# Side-chain replacements in an antibody Fv modelled against a nuclear transport factor 2 family protein

Target, from Alphaproteobacteria: MSNALEDIRETLGAYFDALYFCDADRLSRVFHSAAVYATPDENPFLHRTMTEYFPIVAARQSGSSRNEARRDHIEAIDIAADNIALARVRCTIGTRDFLDFLTLVHVDGKWRIIAKVFKIIEHKQ

Starting Fv: VH: QVQLQQSGPGLVKPSQTLSLTCGISGDSISNTDVLWNWLRQSPSRGLEWLGRTYYYFSWENDYAVSMKSRITINPDTSRNQFSLQLNSVTPEDTAVYYCARVHDKYPGVEPGSLDVWGRGTLVTVSS VL: QSVLTQPPSASGTPGQRVTISCSGSSSKVKIHLVNWYQQVPGKPPKLLIYYNNQRASGVSDRFSGSKSGTSASLAISGLQSEDEADYYCEALDKSTDESVFGGGTKLTVL

This is the structural model for those sequences.
């Protein structure tokens, strides 16, 4: 349990960086390969594997290339036992805000995201 | 169901400006989930992407590097349409021109695909 | 030269399975997502497959797509005479943020 909170914060920081720079290699290092990506805000229901999700991130035009301000933060982290955690985080990509529910696992000495379930929140105007 | 209706002259003289319009029905030009594109197709060069217009905090344009000095794409929100102007045309600009929609959940998240196409307009550049 | 390379033609007989390839022209071309379009003579292109392997709405499950590294493939099973058309692959060139197309493949149903 010692330093778990700081290690999770580092994983979440790297997650935010990977999204801001559209860096699929960094993203692959913070996700477990078996992770689930899903949102109910798409029709039909959106579900992706990591091999589907990472190429989409790699194909994006990044916020850094558009010189956009960083607007990401951690709202909550709940750690259970010494090897599972929940994180609620927010980030902005372009004109949309995202609320992510992330489940993390501690495997092979690293905290990795095993589930990303998110909601898309439109900017007003 | 979204439809794109193209209009504009089919014959343009060299050195003049090619001008086309694409009308949109079943969707709004101001839809922040889509990008509005112009493409062209010729037997010698195949399909070519020319540029797009879209709303991203403001109206934005991206143009193919090869066309950047000659091309303008403008939205017209009051008429729910968008236009293509290509200056200083030569016979090498003879092609079928298409407008098309990219549905991109929103700009900057997914690159999208060209899911709706106009019927095409043959433009011949000839004296 | 085209950023994406396709064979100029392909053929098959009714009921057969045909594949059409699409690959980057050099190792410097990074292709992450490939879309596929069908063009029947005299008509505009129609989206078949997006994001490597996702079928567009209303597209028969006889059409499938795949990607491995810098190479993508469109497969048509149970070939029918109506499948005779030109097929184009497309990808976003991340370095220029431009859509780039393959040269197209003319499919003949014999």
């Amino acid at each position: 349990m010692s330093n778990a909170l700081e290690d999770i914060r580092e994983t979440l920081g790297a997650y935010f960086d990977a999204l801001y720079f559209c860096d699929a290699d960094r993203l692959s290092r913070v996700f477990h390969s078996a992770a689930v990506y899903a949102t109910p805000d798409e029709n039909p229901f959106l579900h992706r594997t990591m091999t589907e999700y990472f190429p989409i991130v790699a194909a994006r035009q990044s916020g850094s290339s558009r010189n956009e301000a960083r607007r990401d933060h951690i709202e909550a982290i709940d750690i259970a036992a010494d090897n599972i955690a929940l994180a609620r985080v927010r980030c902005t990509i372009g004109t949309r805000d995202f609320l992510d529910f992330l489940t993390l696992v501690h495997v092979d000495g690293k905290w990795r995201i095993i589930a990303k379930v998110f909601k898309i929140i439109e900017h007003k105007q | 169901q979204v439809q794109l209706q193209q209009s504009g002259p089919g014959l343009v003289k060299p050195s003049q400006t090619l001008s086309l319009t694409c009308g949109i029905s079943g969707d709004s030009i101001s839809n922040t989930d889509v990008l509005w594109n112009w493409l062209r197709q010729s037997p010698s060069r195949g399909l070519e992407w020319l540029g797009r217009t879209y709303y991203y905090f403001s109206w934005e344009n991206d143009y193919a590097v090869s066309m950047k000095s000659r091309i303008t794409i403008n939205p017209d929100t009051s008429r729910n349409q968008f236009s293509l102007q290509l200056n200083s045309v030569t016979p090498e600009d003879t092609a079928v021109y298409y407008c098309a929609r990219v549905h991109d959940k929103y700009p900057g998240v997914e690159p999208g695909s060209l899911d709706v196409w106009g019927r095409g307009t043959l433009v011949t550049v000839s004296s | 030269q085209s950023v994406l390379t396709q064979p100029p033609s392909a053929s098959g007989t009714p009921g057969q399975r045909v594949t059409i390839s699409c690959s980057g022209s050099s190792s410097k071309v990074k292709i992450h997502l490939v879309n596929w379009y069908q063009q029947v003579p005299g008509k505009p292109p129609k989206l078949l497959i997006y994001y490597n392997n996702q079928r567009a709405s209303g597209v028969s499950d006889r059409f499938s797509g795949s990607k491995s590294g810098t190479s993508a493939s469109l497969a048509i099973s149970g070939l029918q005479s109506e499948d005779e058309a030109d097929y184009y692959c497309e990808a976003l060139d991340k370095s220029t943020d431009e859509s780039v197309f393959g040269g197209g493949t003319k499919l003949t149903v014999l």

The site combined a helical patch (P55, I56, A58, A59), strand residues (I93, R96, F98) and nearby loops. VL covered the helix, CDR-H2 lay against R66, E68, G94 and T95, and CDR-H3 reached from E42 to R60. Binder residues are marked VH or VL, unmarked residues are the target's, and numbering is sequential along each chain.

All structures, and all judgments of whether binding rose, fell or held, were computed rather than measured. Each variant was compared with the template, the best design up to that point.

## The VH loops and the target's strands

The VH Y56->F/VH K105->R variant looked like a step backward in predicted binding. VH Y56 had hydrogen-bonded to R66 and E68, whereas phenylalanine, lacking the hydroxyl, lay against R96 and I120 in a shifted pose. The arginine did not keep the lysine's salt bridge to E42, and VH D33 lost its bridge to R96.

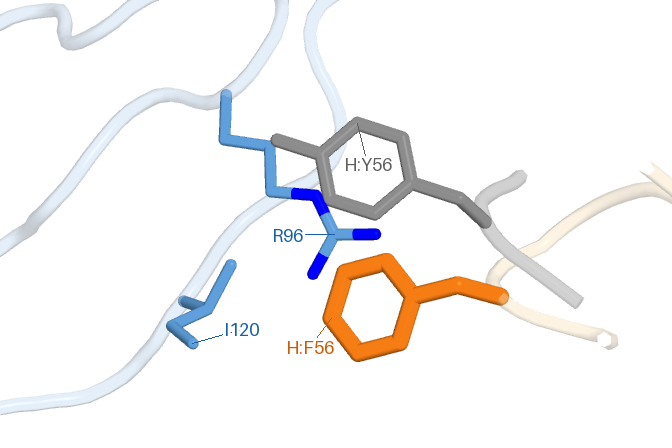
VH Y56->F near R96 and I120, with the old binder overlaid on the new pose (old side chain gray, new orange, target blue). Throughout, dashed lines are the polar contacts of just the one model drawn; a bond that most other predictions lack is treated as absent in the text.

With VH Y106->R/VL Y51->Q, predicted affinity was lowered. The tyrosines had rested on F98 and I56, respectively, and the variant could not be placed reliably. Losing both aromatic surfaces, or adding positive charge near the target's arginines, may have been responsible.

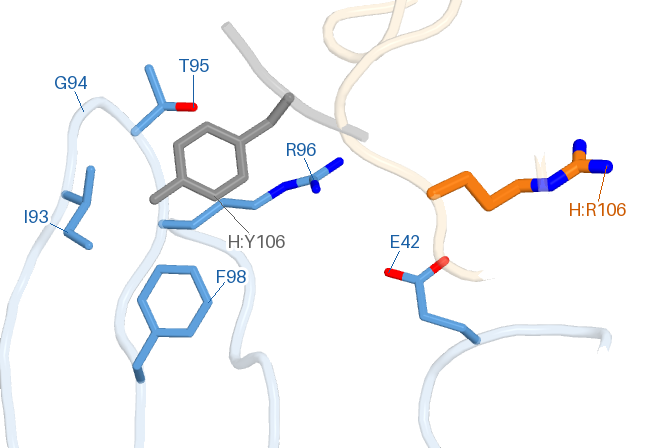
VH Y106->R near R96 and F98, overlaid on the earlier pose.

Against the template, VH Y106->F/VL H32->N was computed to be weaker. Its binding mode was uncertain, leaving unclear whether the missing hydroxyl mattered or the loss of the VL H32 ring from A58 and A59.

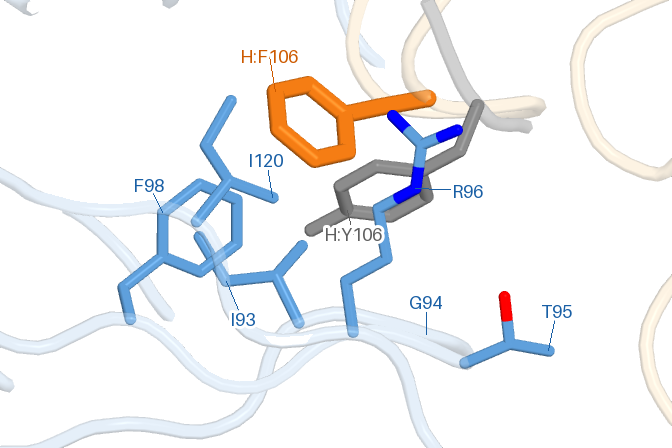
VH Y106->F near I93 and F98, overlaid on the earlier pose.

VH Y106->A/VL K94->H severely undermined the modelled interaction, and no dependable pose emerged. Alanine removed the ring that had met F98, and histidine was probably too short to reproduce the lysine's hydrogen bond to the A58 backbone.

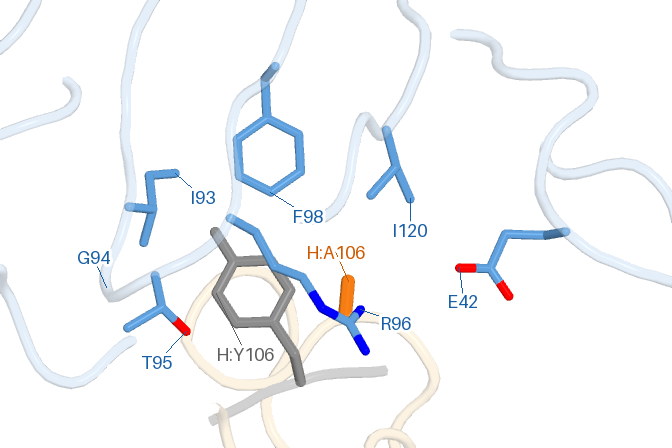
VH Y106->A near I93, R96 and F98.

Checked in silico, VH Y56->H/VH F57->D made no clear difference. The histidine only grazed T95, giving up the bonds to R66 and E68, while the aspartate kept the phenylalanine's contact with T95 but not G94. A new hydrogen bond from VL Q54 to E52 may have compensated.

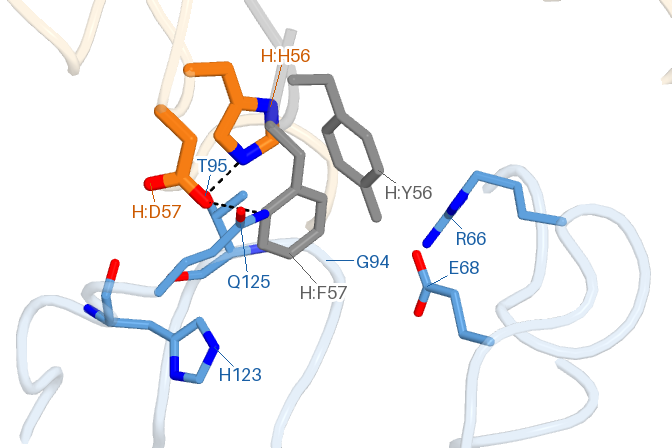
VH Y56->H/VH F57->D near R66, E68, G94 and T95.

The predicted grip of the VH Y106->E/VH P107->F variant tightened. The glutamate exchanged packing on F98 for a salt bridge to R60, and the phenylalanine brushed G94 and T95, where proline had made no lasting contact. Charge pairing plausibly helped offset lost contacts, including the bridge from VH E110 to R48. This variant became the template.

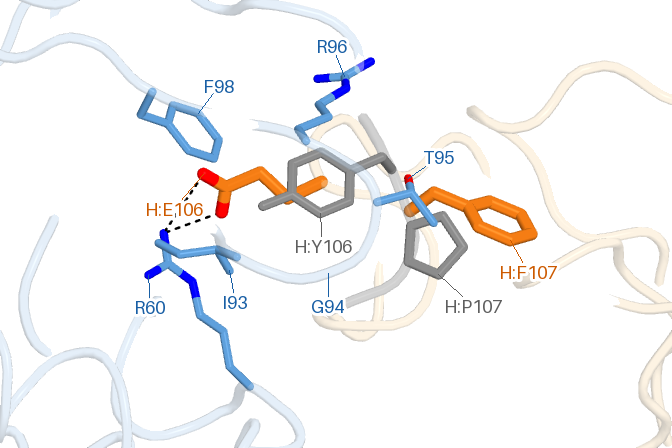
VH Y106->E/VH P107->F near R60, G94, T95 and F98.

## The helix and its surroundings

VH V109->D/VL H32->Y appeared neutral for predicted binding. The aspartate paired with R60 in place of the valine's backbone hydrogen bond to Q61, and the tyrosine added P55 to the histidine's contacts with A58 and A59. Since VH E106 already engaged R60, another acid may have offered little.

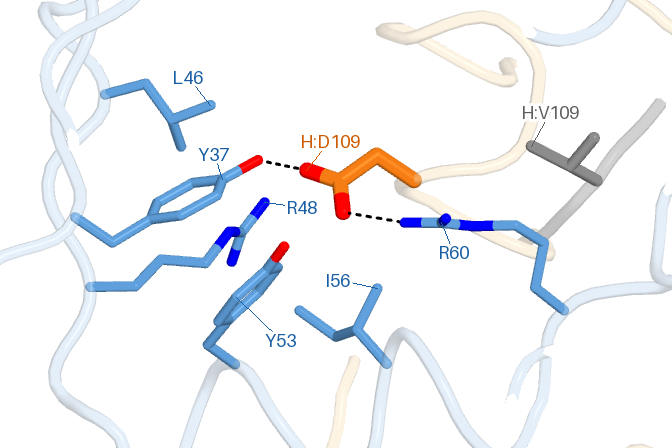
VH V109->D near R48, I56 and R60, with the old binder overlaid on the new pose.

With VL N53->S/VL L92->W, computed affinity was raised. Serine lost the asparagine's hydrogen bond to E52, and tryptophan lost the leucine's faint contact with A59. Neither touched the target steadily, so any benefit was probably indirect: VH E106 now met I56, and VL K94 bonded to the A58 backbone. Both replacements were carried forward.

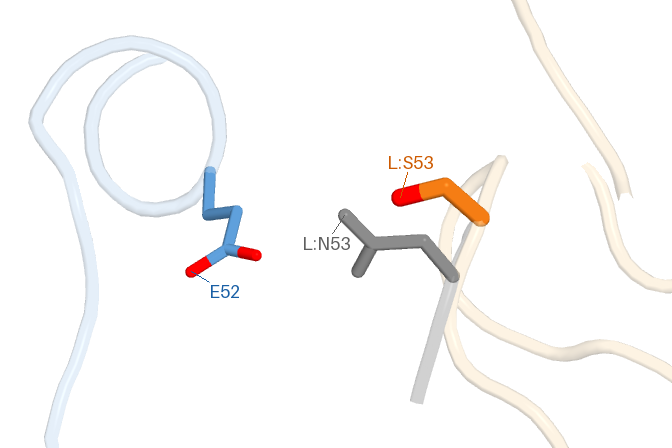
VL N53->S near E52.

Relative to this template, VH F57->H/VL N52->T was predicted to be weaker. The more polar histidine only skimmed E68, G94 and T95, whereas phenylalanine had sat against the latter two. Threonine lost a marginal contact with P55. These small changes did not clearly explain the decline.

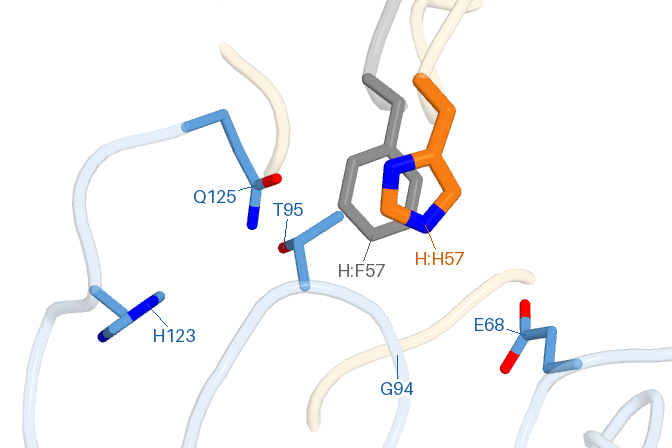
VH F57->H near E68, G94 and T95.

VL L33->I/VL Y51->N greatly undermined the predicted interaction and left the pose unresolved. The leucine had covered P55, I56 and A59, and the tyrosine had adjoined I56. A differently branched side chain and a small amide may have fitted this nonpolar surface poorly.

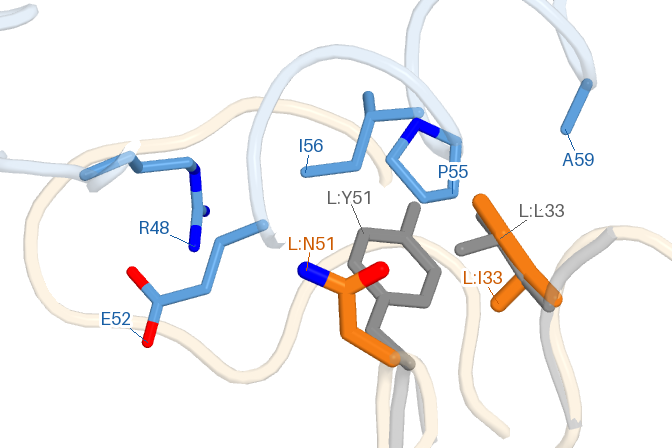
VL L33->I/VL Y51->N near P55, I56 and A59, overlaid on the earlier pose.

## CDR-H2, CDR-H3 and the neighboring VL loops

Evaluated computationally, VH Y55->F/VH F107->L left binding about level. Neither ring at VH 55 engaged the target. In the template, VH F107 had settled against R96, F98, F118 and I120; leucine instead met R60, I93 and F98, suggesting that either hydrophobic side chain could serve.

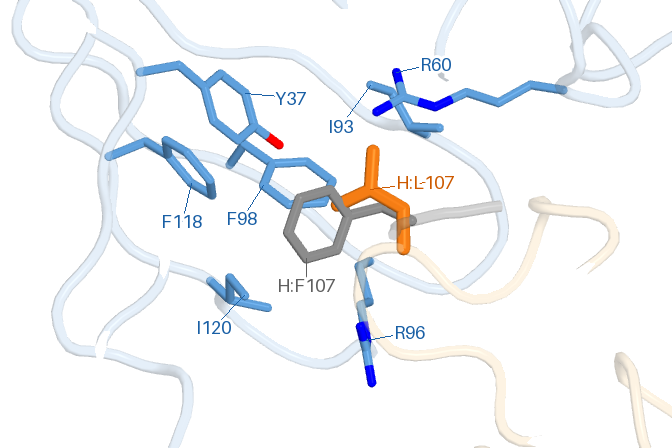
VH F107->L near R60, I93, R96 and F98.

The modelled grip of the VH Y56->F/VL W92->L variant loosened sharply, with no trustworthy pose. It removed the hydroxyl that could bond to E68, along with a tryptophan that might have supported the loops from outside the interface. Their effects could not be separated.

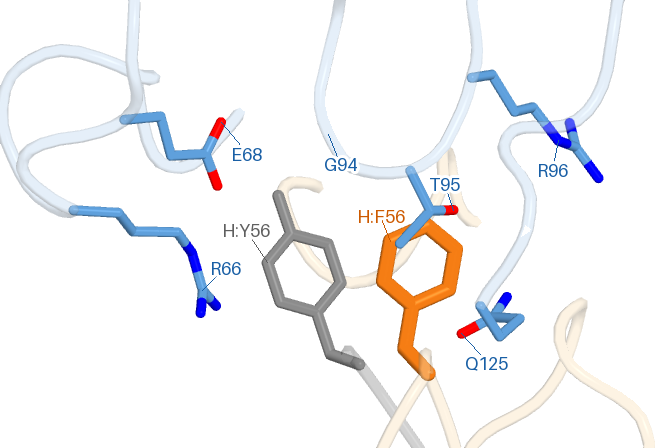
VH Y56->F near R66, E68 and T95, overlaid on the earlier pose.

VL L33->I/VL N52->F looked like a large step backward in the predictions. Yet isoleucine retained contact with P55, I56 and A59, and phenylalanine, like asparagine, scarcely reached P55. VH E106 left I56 and VH V109 lost its bond to Q61, but the contacts did not account for so large a drop.

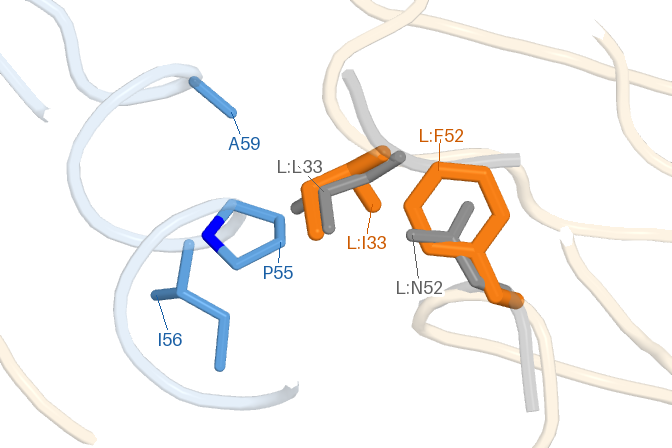
VL L33->I/VL N52->F near P55, I56 and A59.

With VH Y56->T/VH F57->T, predicted affinity was neither raised nor lowered. Both short side chains withdrew from the patch around E68, G94 and T95, while CDR-H3 gained packing on R60 and a backbone hydrogen bond to R96. The two rings thus seemed dispensable when CDR-H3 adjusted.

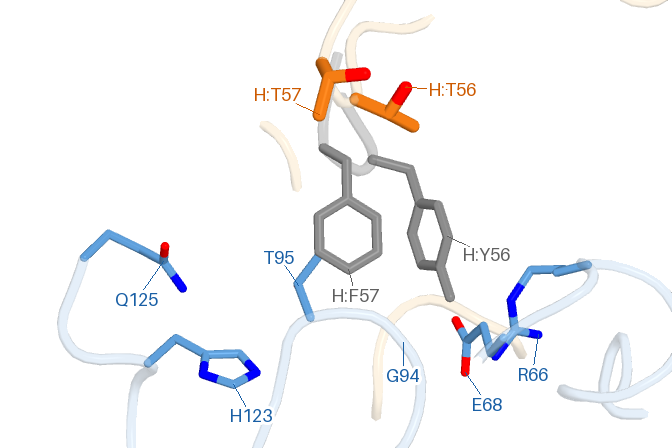
VH Y56->T/VH F57->T near R66, E68, G94 and T95.

Against the template, VH Y55->I/VH K105->N was computed to be stronger. VH 55 still made no sustained contact. VH K105 had by then only grazed E42, whereas asparagine packed against it and formed a backbone hydrogen bond to R96. A compact, neutral residue may have seated the loop better, though neither replacement was tested alone. This variant became the template.

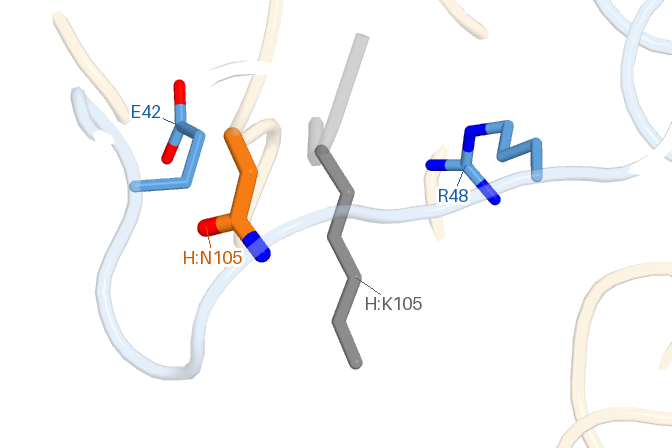
VH K105->N near E42 and R48.

VH E106->Q/VH P111->R undermined the modelled interaction. The glutamate had bonded to Y37 and paired with R60, but neutral glutamine hardly reached R60. Arginine lost the proline's contact with A59, and the bond from VH V109 to Q61 disappeared. Lost charge pairing and an altered loop shape were both plausible causes.

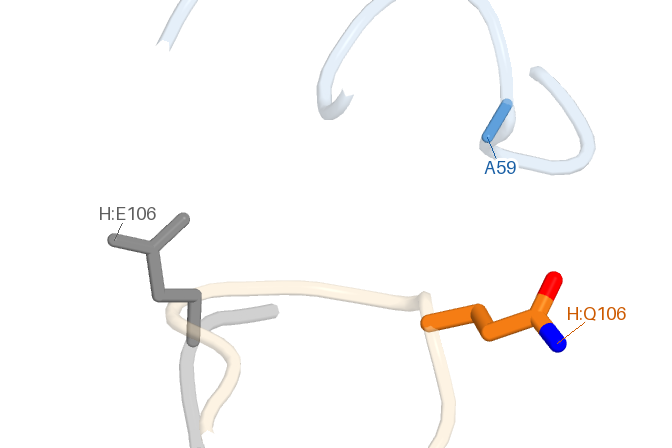
VH E106->Q with A59, the old binder overlaid on the new pose.

Checked in silico, VH T32->V/VH Y56->K looked like a downgrade. Valine met K124, where threonine had just brushed H123, while lysine kept none of the tyrosine's contacts around R66 and E68. VH E106 also lost its salt bridge to R60, which may have contributed.

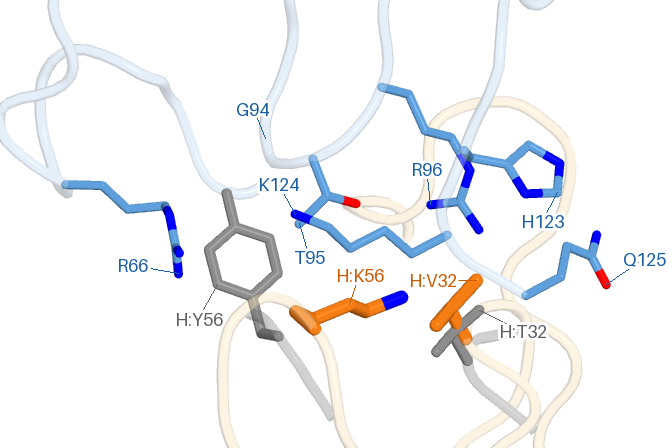
VH T32->V/VH Y56->K near R66, T95, H123 and K124.

## The assembled interface

The best design carried VH Y55->I/VH K105->N/VH Y106->E/VH P107->F/VL N53->S/VL L92->W. It was predicted to bind far better than the starting Fv, with a confidently modelled interface.

Final Fv: VH: QVQLQQSGPGLVKPSQTLSLTCGISGDSISNTDVLWNWLRQSPSRGLEWLGRTYIYFSWENDYAVSMKSRITINPDTSRNQFSLQLNSVTPEDTAVYYCARVHDNEFGVEPGSLDVWGRGTLVTVSS VL: QSVLTQPPSASGTPGQRVTISCSGSSSKVKIHLVNWYQQVPGKPPKLLIYYNSQRASGVSDRFSGSKSGTSASLAISGLQSEDEADYYCEAWDKSTDESVFGGGTKLTVL

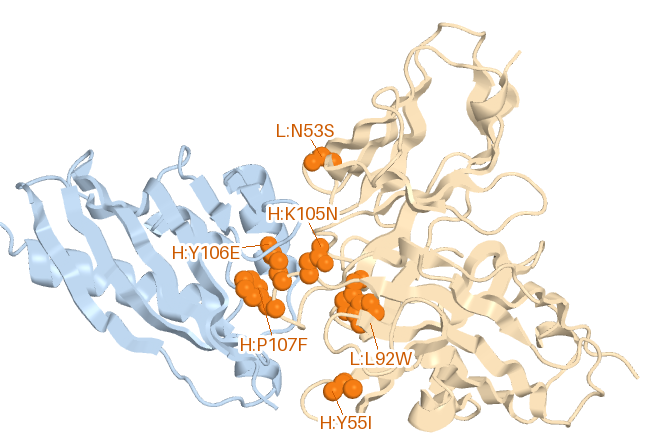
The final complex, with the target pale blue, the binder pale orange and side chains that differ from the start as orange spheres.

Because replacements came in pairs, preferences at single positions remained inferences. The predictions favored acidic side chains facing the target's arginines, with VH E106 and VH E110 at R60 and VH D33 at R96, although a further acid at VH 109 brought no evident gain. They also favored a small polar residue at VH 105 beside E42, and accepted phenylalanine or leucine at VH 107.

On the helix, they favored close packing over P55, I56, A58 and A59 by VL H32, VL L33, VL Y51 and VH P111, with VL K94 bonding to the target backbone. VL S53 and VL W92 were favored together, despite making no steady contact. CDR-H2 was more permissive, since its two rings could be replaced together without predicted loss.

The replacements to avoid, on these predictions, were isoleucine at VL 33, small polar residues at VL 51, phenylalanine or lysine at VH 56, arginine at VH 105, 106 or 111, and loss of the negative charge at VH 106.